Fitting an antibody to a TraR/DksA regulator from Desulfovibrionaceae

Arginine is an awkward thing to bind. Its tip carries a positive charge and wants oxygen partners, while its long stem prefers something greasy. The site considered here, on a TraR/DksA family transcriptional regulator from Desulfovibrionaceae, sets arginines and leucines along a helical stretch, next to loops that mix acidic and hydrophobic side chains. A binder has to cope with all of these at close quarters.

The target sequence, which may be one domain of the protein, is: MNDADRDRMKRCLAEEMERCRAEIARLETTADPVAVDSAVGRLSRMDTLVNQGVSGQSLSKARRRLLLLDRALRNADYPGFGECVECGNPIPVKRLLLVPETEYCVHCAPE

The starting antibody Fv is: VH: QVQLVQSGAELKKPGASVKLSCKASGYDFTEYGISWVKQATGQGLEWIGEILPKNDKTYYNEKFKGRATLTADKSTSTAYMELRSLRSEDSAVYFCARGGRGWSLAIWGTGTTVTVSS VL: DIQMTQSPSSLSASVGDRVTITCKASDHISLFLAWYQQKPGQAPRLLISGASNLQTGVPSRFSGSGTGKDYTLTISSLQPEDFATYYCQQDVATPYTFGGGTKVEIK

Co-folded model of the target and the binder:
Amino acid sequence: MNDADRDRMKRCLAEEMERCRAEIARLETTADPVAVDSAVGRLSRMDTLVNQGVSGQSLSKARRRLLLLDRALRNADYPGFGECVECGNPIPVKRLLLVPETEYCVHCAPE
Amino acid sequence: QVQLVQSGAELKKPGASVKLSCKASGYDFTEYGISWVKQATGQGLEWIGEILPKNDKTYYNEKFKGRATLTADKSTSTAYMELRSLRSEDSAVYFCARGGRGWSLAIWGTGTTVTVSS
Amino acid sequence: DIQMTQSPSSLSASVGDRVTITCKASDHISLFLAWYQQKPGQAPRLLISGASNLQTGVPSRFSGSGTGKDYTLTISSLQPEDFATYYCQQDVATPYTFGGGTKVEIK
């Protein structure tokens, strides 16, 4: 990966990390029953518990994505950034722009 | 043949410093990070930190930050770890290791034994 | 920091036994897990990277599996040279923490 593409990907990763941190902060407010209970009152507890269930799943996914984004930003300083960790082939820039945290090409991706 | 050759055993007193070396051969020294790992006698493994020789970027385990300093000399293909203010609990074998694909530590040095005793 | 809890801490087994070692992370590590073998007086040897990717020269009786927080190293038929201590390590987030180790001993 050349220096210009590396800098572009670093900016993309930093922007996605900011968005991800904001989403985590938003979901933590919804998922905290003490914070919601103090603001809303006891009569809405059932609706709060349902929202907390959905927000908990979304929160787990957002936190996992933040870990992968942060790892990808650390990798950006290393040679081989933008290459599949399994086969070594370049990951297409189009794929990296869509899923900046990926370390796998489509052929090697787990799932 | 990729190799990491580490310096010999060190005997130190509490409060002293030690600087360990890790000489790399058989690959482009600037293209891979060097990690340092501690293993006290009969104990598990503890990651200390990593340096990328290309640009001297470092990452530290917070437990060692402030006492450990990682450096690299590209002209001699040698990585160094300095550990300051030594204590008896710093007595251990210290390994250097090079990452492979995906940051797993594929190549290991032979280890340097550091003994800290009064 | 992501803690890696490895179990059991030790086990006794006979040649030919199937051995299973587990490693649990305190947070999701998304398959960024390595397994190492260490014999007394030696440096660790990388066996598996990426949770399941067997390293060149490692016998096929070794396998790794798992997702999320829970990972397993399996030795399908234990050989005399497999008596050693095994460590897991996560490499998703610094510090890249190791499990406490599993010593595999001859019964």

The structures and all effects on binding come from a prediction model, so they are plausible guesses and not measurements. H: and L: mark the antibody's heavy and light chains, each numbered sequentially, and residues without a prefix belong to the target. Each mutant is compared with the parent, meaning the best design so far.

At the outset, the light chain faces the helical stretch from Arg64 to Arg74. The heavy chain meets Arg71, Arg74 and Asn75, and continues over the loop residues Tyr78, Pro79 and Val85.

The first mutant, H:Arg101Trp in CDR-H3, has lower predicted affinity. The arginine lies against Val85, but with tryptophan there the model finds no reliable pose. A broad, rigid ring may be harder to accommodate than a flexible chain, though there are no trustworthy new contacts to check that against.

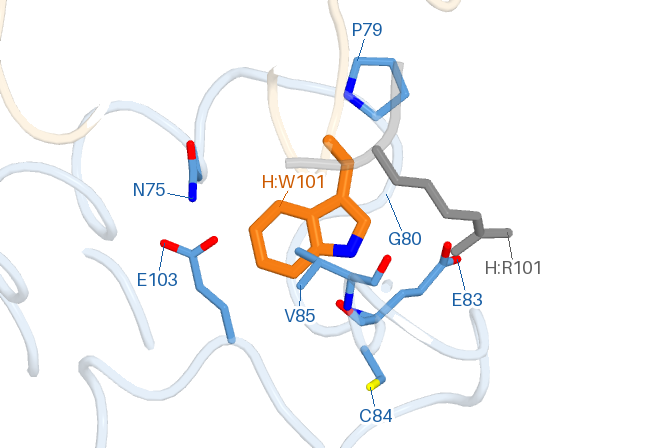
H:Arg101Trp laid onto the parent's pose near Pro79, Glu83 and Val85, with the old side chain gray, the new one orange and target residues blue. Each close-up shows one of several predicted models, with close polar atoms joined by dashes; the text follows the consensus of the predictions, so the two can differ.

With H:Gly33Phe in CDR-H1, predicted affinity is much lower. The glycine only grazes Tyr78, and the mutant cannot be placed on the target with confidence. Glycine has no side chain, so a phenyl ring probably claims space needed by Tyr78 or the neighboring antibody loops.

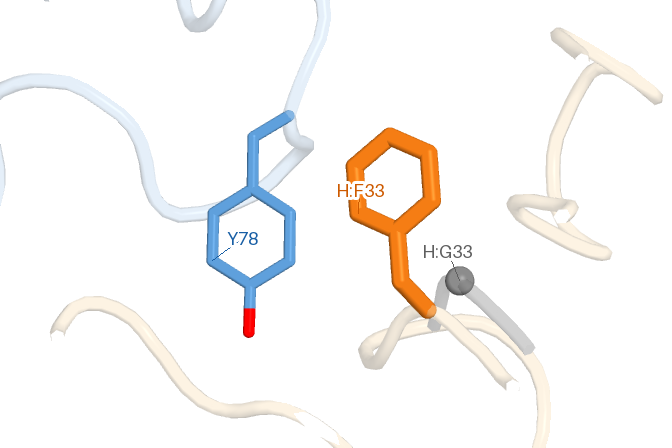
H:Gly33Phe beside Tyr78.

L:Phe32Lys, in CDR-L1, gives higher predicted affinity. The phenylalanine rests on Leu68 and Arg71. Lysine still lies along Arg71 and also reaches Glu103 to form a salt bridge, which seems to outweigh bringing two positive charges close together. Meanwhile H:Trp103 shifts its packing from Asn75 to Arg74. This mutant becomes the parent.

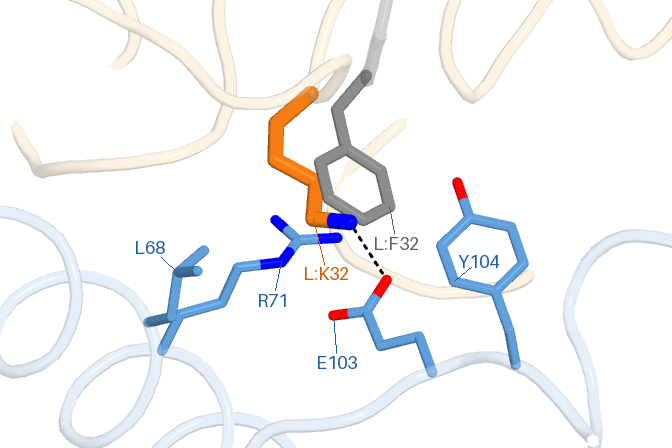
L:Phe32Lys with Leu68, Arg71 and Glu103.

For L:Tyr96Glu in CDR-L3, predicted affinity is lower. The tyrosine's hydrogen bond to Arg74 becomes a salt bridge, and H:Trp103 picks up contact with Arg71 and Asn75. That looks like a good trade on paper. However, a carboxylate is costly to pull out of water, and the lost ring may have helped shape the interface.

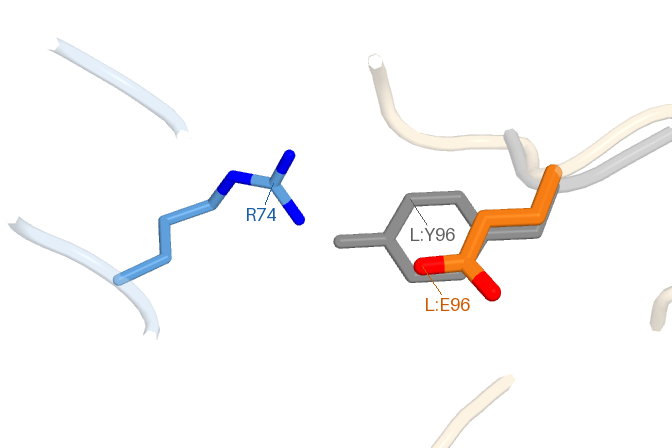
L:Tyr96Glu next to Arg74.

H:Arg101Leu leaves predicted affinity about the same. In the current parent, the arginine forms a salt bridge with Glu83 and a hydrogen bond to the Cys84 backbone. Leucine settles against Asn75 and Gly80 instead, while H:Glu31 replaces H:Tyr32 on Pro79. The new packing apparently offsets the lost polar contacts, so a charge does not seem essential here. The parent keeps its arginine.

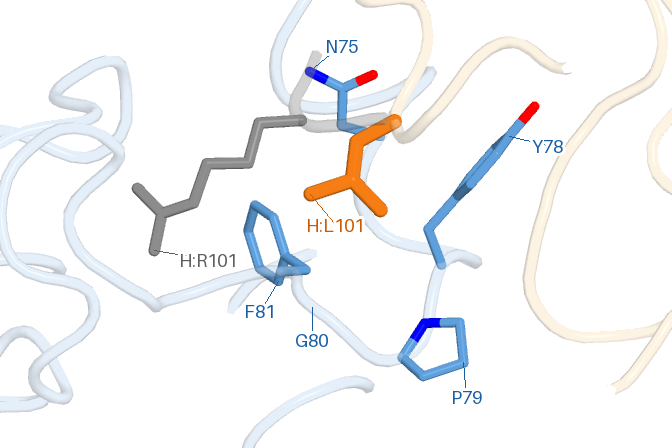
H:Arg101Leu near Asn75 and Gly80, with the parent laid onto the mutant's pose.

After L:Asn53Thr in CDR-L2, predicted affinity is essentially unchanged. Asparagine brushes Val85 and Glu86, whereas threonine makes a hydrogen bond to Glu86. H:Glu31 again takes over Pro79 from H:Tyr32, and H:Trp103 regains Asn75. A hydrogen bond at the rim may be worth little more than the bonds to water it replaces, and the swap is not carried forward.

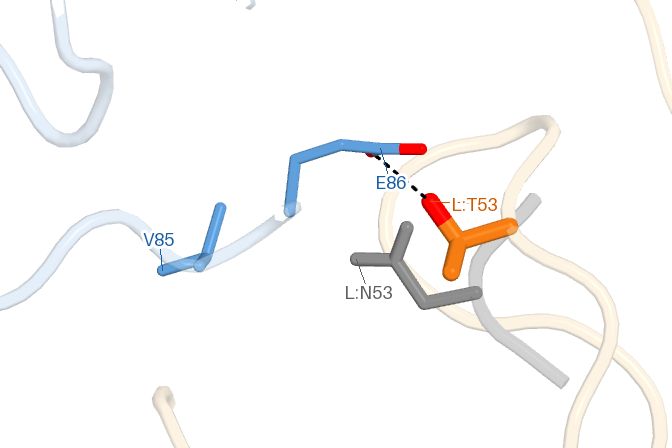
L:Asn53Thr beside Val85 and Glu86.

H:Tyr32Pro, in CDR-H1, makes predicted affinity far lower. The tyrosine lies against Pro79, while the new proline only skims Tyr78. H:Glu31 moves onto Pro79 and H:Trp103 loses Arg74. Since the previous two mutants give up the tyrosine's contact with little effect, the likelier problem is that proline distorts the loop or leaves a gap where the ring supported it.

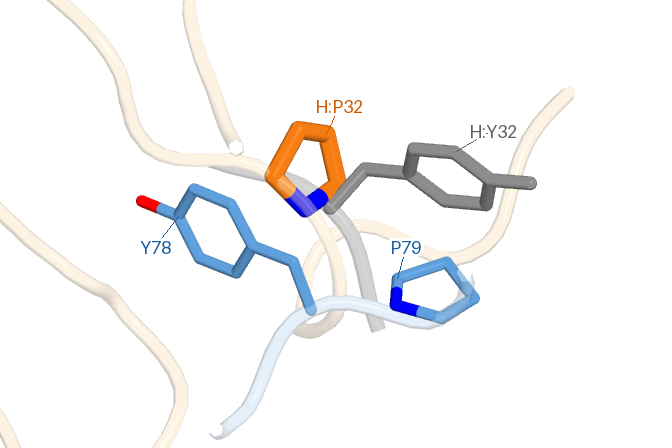
H:Tyr32Pro with Tyr78 and Pro79.

Predicted affinity is lower for L:Lys32Trp. The tryptophan packs against Arg71, Glu101 and Glu103, and H:Trp103 adds contact with Asn75, but the lysine's salt bridge to Glu103 is gone. Lysine has now outperformed both phenylalanine and tryptophan, which suggests that pairing with this glutamate matters more than covering the area with a ring.

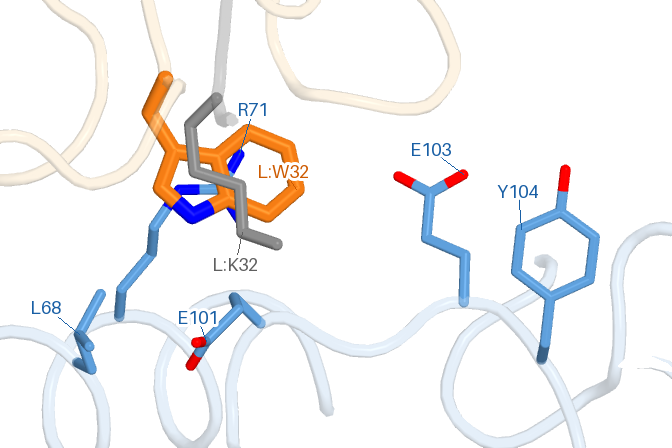
L:Lys32Trp among Arg71, Glu101 and Glu103.

The CDR-L3 swap L:Asp91Gly sends predicted affinity sharply lower. The aspartate holds Arg71 through both a salt bridge and a backbone hydrogen bond, and the glycine mutant has no dependable pose. Removing the carboxylate probably deprives Arg71 of its counter-charge, right beside the positive L:Lys32. Glycine may also loosen the loop.

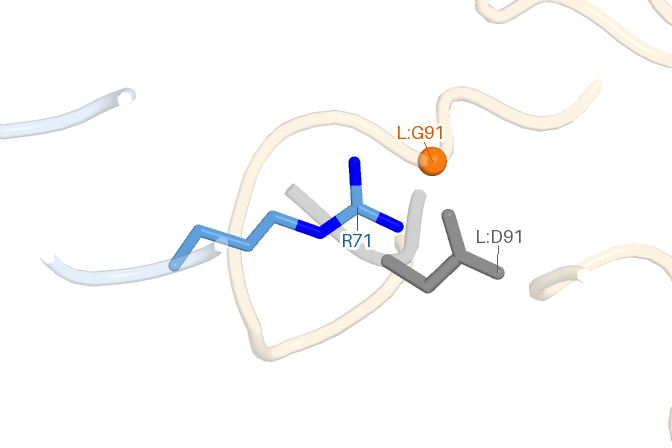
L:Asp91Gly at Arg71.

In CDR-H3, H:Trp103Lys results in lower predicted affinity. The tryptophan packs against Arg74 and Tyr78 and makes a hydrogen bond to Asn75. Lysine touches Asn75 and Tyr78 but loses that bond and the Arg74 contact. Elsewhere, H:Glu31 meets Pro79, and H:Lys54 comes close to the similarly charged Arg6. A thin, positive side chain is probably a poor substitute for a broad ring among arginines.

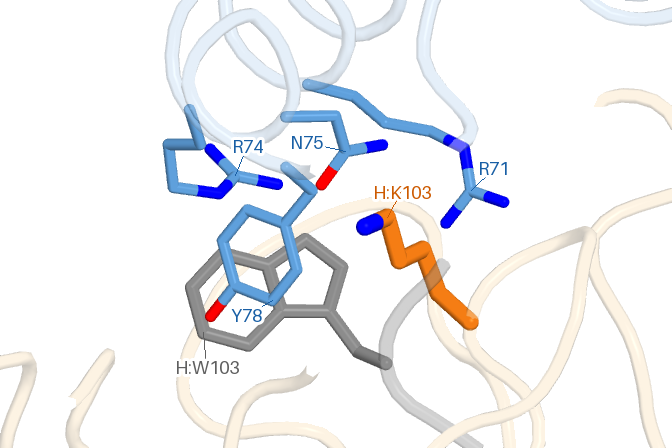
H:Trp103Lys with Arg71, Arg74, Asn75 and Tyr78.

With L:Tyr96Arg, predicted affinity comes out lower. The hydrogen bond to Arg74 disappears, and the new arginine finds no lasting partner on the target. H:Tyr32 lets go of Pro79, H:Trp103 trades Arg74 for Asn75, and L:Val92 gains contact with Leu67. Repulsion from Arg74 may contribute, but glutamate also does worse here, so the neutral, hydrogen-bonding ring itself seems to be what suits this position.

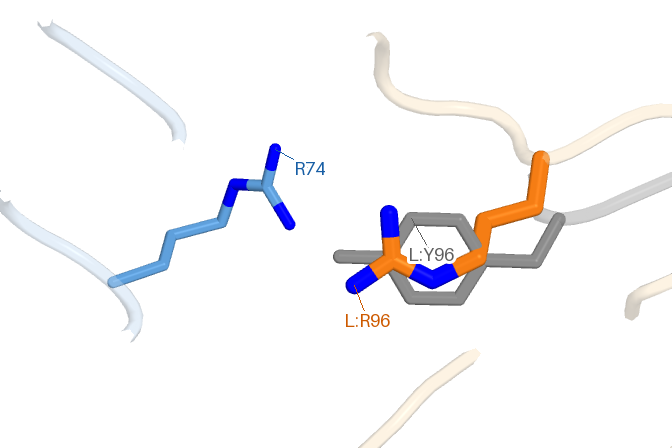
L:Tyr96Arg next to Arg74.

H:Gly102Arg, in CDR-H3, has higher predicted affinity. The glycine makes only glancing contact with Arg71 and Asn75, while the arginine extends to lie against Val85. No salt bridge appears, so the benefit plausibly comes from its long stem covering a hydrophobic side chain. This is the new parent.

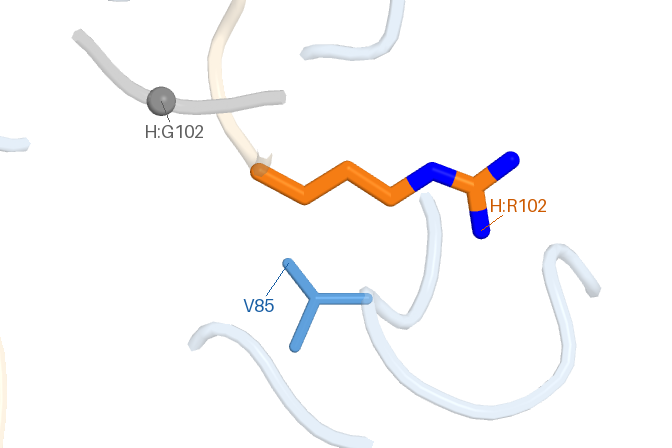
H:Gly102Arg near Val85, with the parent laid onto the mutant's pose.

Predicted affinity is far lower with H:Glu50Asn in CDR-H2. Both the glutamate and the asparagine form a hydrogen bond to Tyr78, so the contacts do not explain the drop. One possibility is that a charged carboxylate is a much better partner for the tyrosine hydroxyl than a shorter, neutral amide.

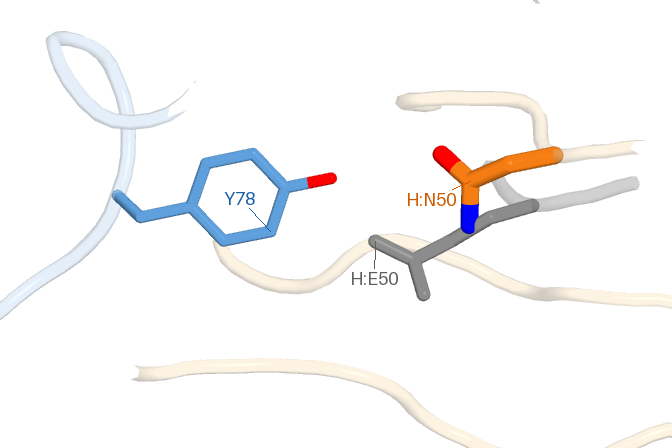
H:Glu50Asn facing Tyr78.

H:Gly99Leu, at the start of CDR-H3, yields higher predicted affinity. The glycine has no consistent contact with the target, whereas leucine packs against Tyr78. The rest of the loop also engages further: H:Arg101 lies on Pro79, H:Arg102 makes a hydrogen bond to the Val85 backbone, and H:Trp103 meets Arg71. Leucine may both fill a gap beside the ring and steady the loop. The swap joins the parent.

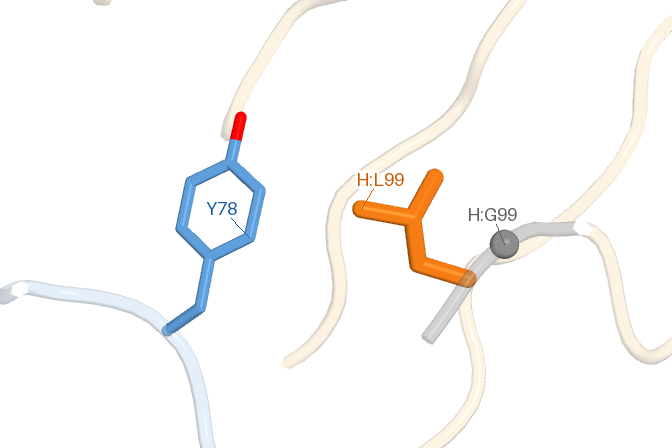
H:Gly99Leu beside Tyr78.

For H:Trp103His, predicted affinity is lower. In this parent, the tryptophan touches Arg71, Asn75, Tyr78 and Phe81 and donates a hydrogen bond to the Pro79 backbone. Histidine keeps the Tyr78 packing and makes a hydrogen bond to Asn75, but loses the rest. Together with the lysine result, this suggests that the spot needs the full breadth of the indole ring.

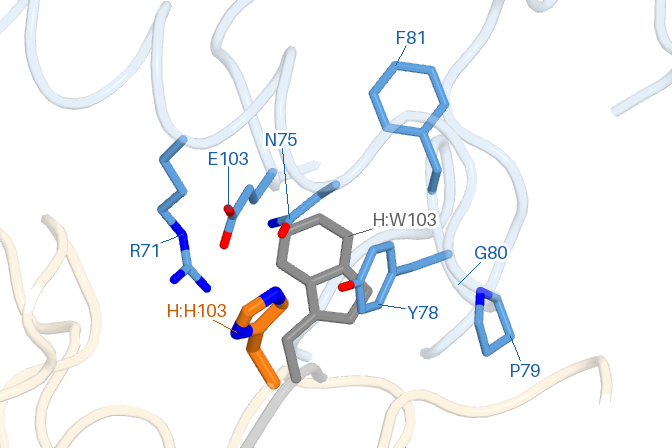
H:Trp103His among Arg71, Asn75, Tyr78, Pro79 and Phe81.

The best design is therefore L:Phe32Lys/H:Gly102Arg/H:Gly99Leu. Its predicted affinity is far higher than that of the starting antibody, and its interface is modelled with confidence.

Its sequence is: VH: QVQLVQSGAELKKPGASVKLSCKASGYDFTEYGISWVKQATGQGLEWIGEILPKNDKTYYNEKFKGRATLTADKSTSTAYMELRSLRSEDSAVYFCARLGRRWSLAIWGTGTTVTVSS VL: DIQMTQSPSSLSASVGDRVTITCKASDHISLKLAWYQQKPGQAPRLLISGASNLQTGVPSRFSGSGTGKDYTLTISSLQPEDFATYYCQQDVATPYTFGGGTKVEIK

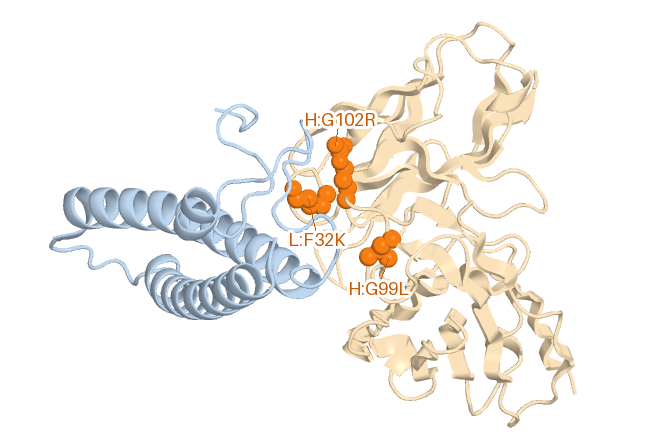
The final complex, with the target pale blue, the antibody pale orange and the side chains that differ from the start as orange spheres.

The predictions favor a binder that holds Arg71, Arg74 and Tyr78, each with a different chemistry. Arg71 wants the aspartate at L:91, with a lysine at L:32 lying alongside and reaching Glu103. Arg74 is best served by a neutral tyrosine at L:96. Tyr78 wants a glutamate at H:50 to accept its hydrogen bond, a leucine at H:99 to pack against it, and a tryptophan at H:103 to span the surface between helix and loop. A long side chain at H:102, here arginine, adds cover over Val85. There is more freedom at H:101, which takes arginine or leucine, and at L:53, which takes asparagine or threonine.

The same predictions argue against large rings at H:33, H:101 and L:32, proline at H:32, a charge of either sign at L:96, smaller side chains at H:103, and removing the acid from L:91 or H:50.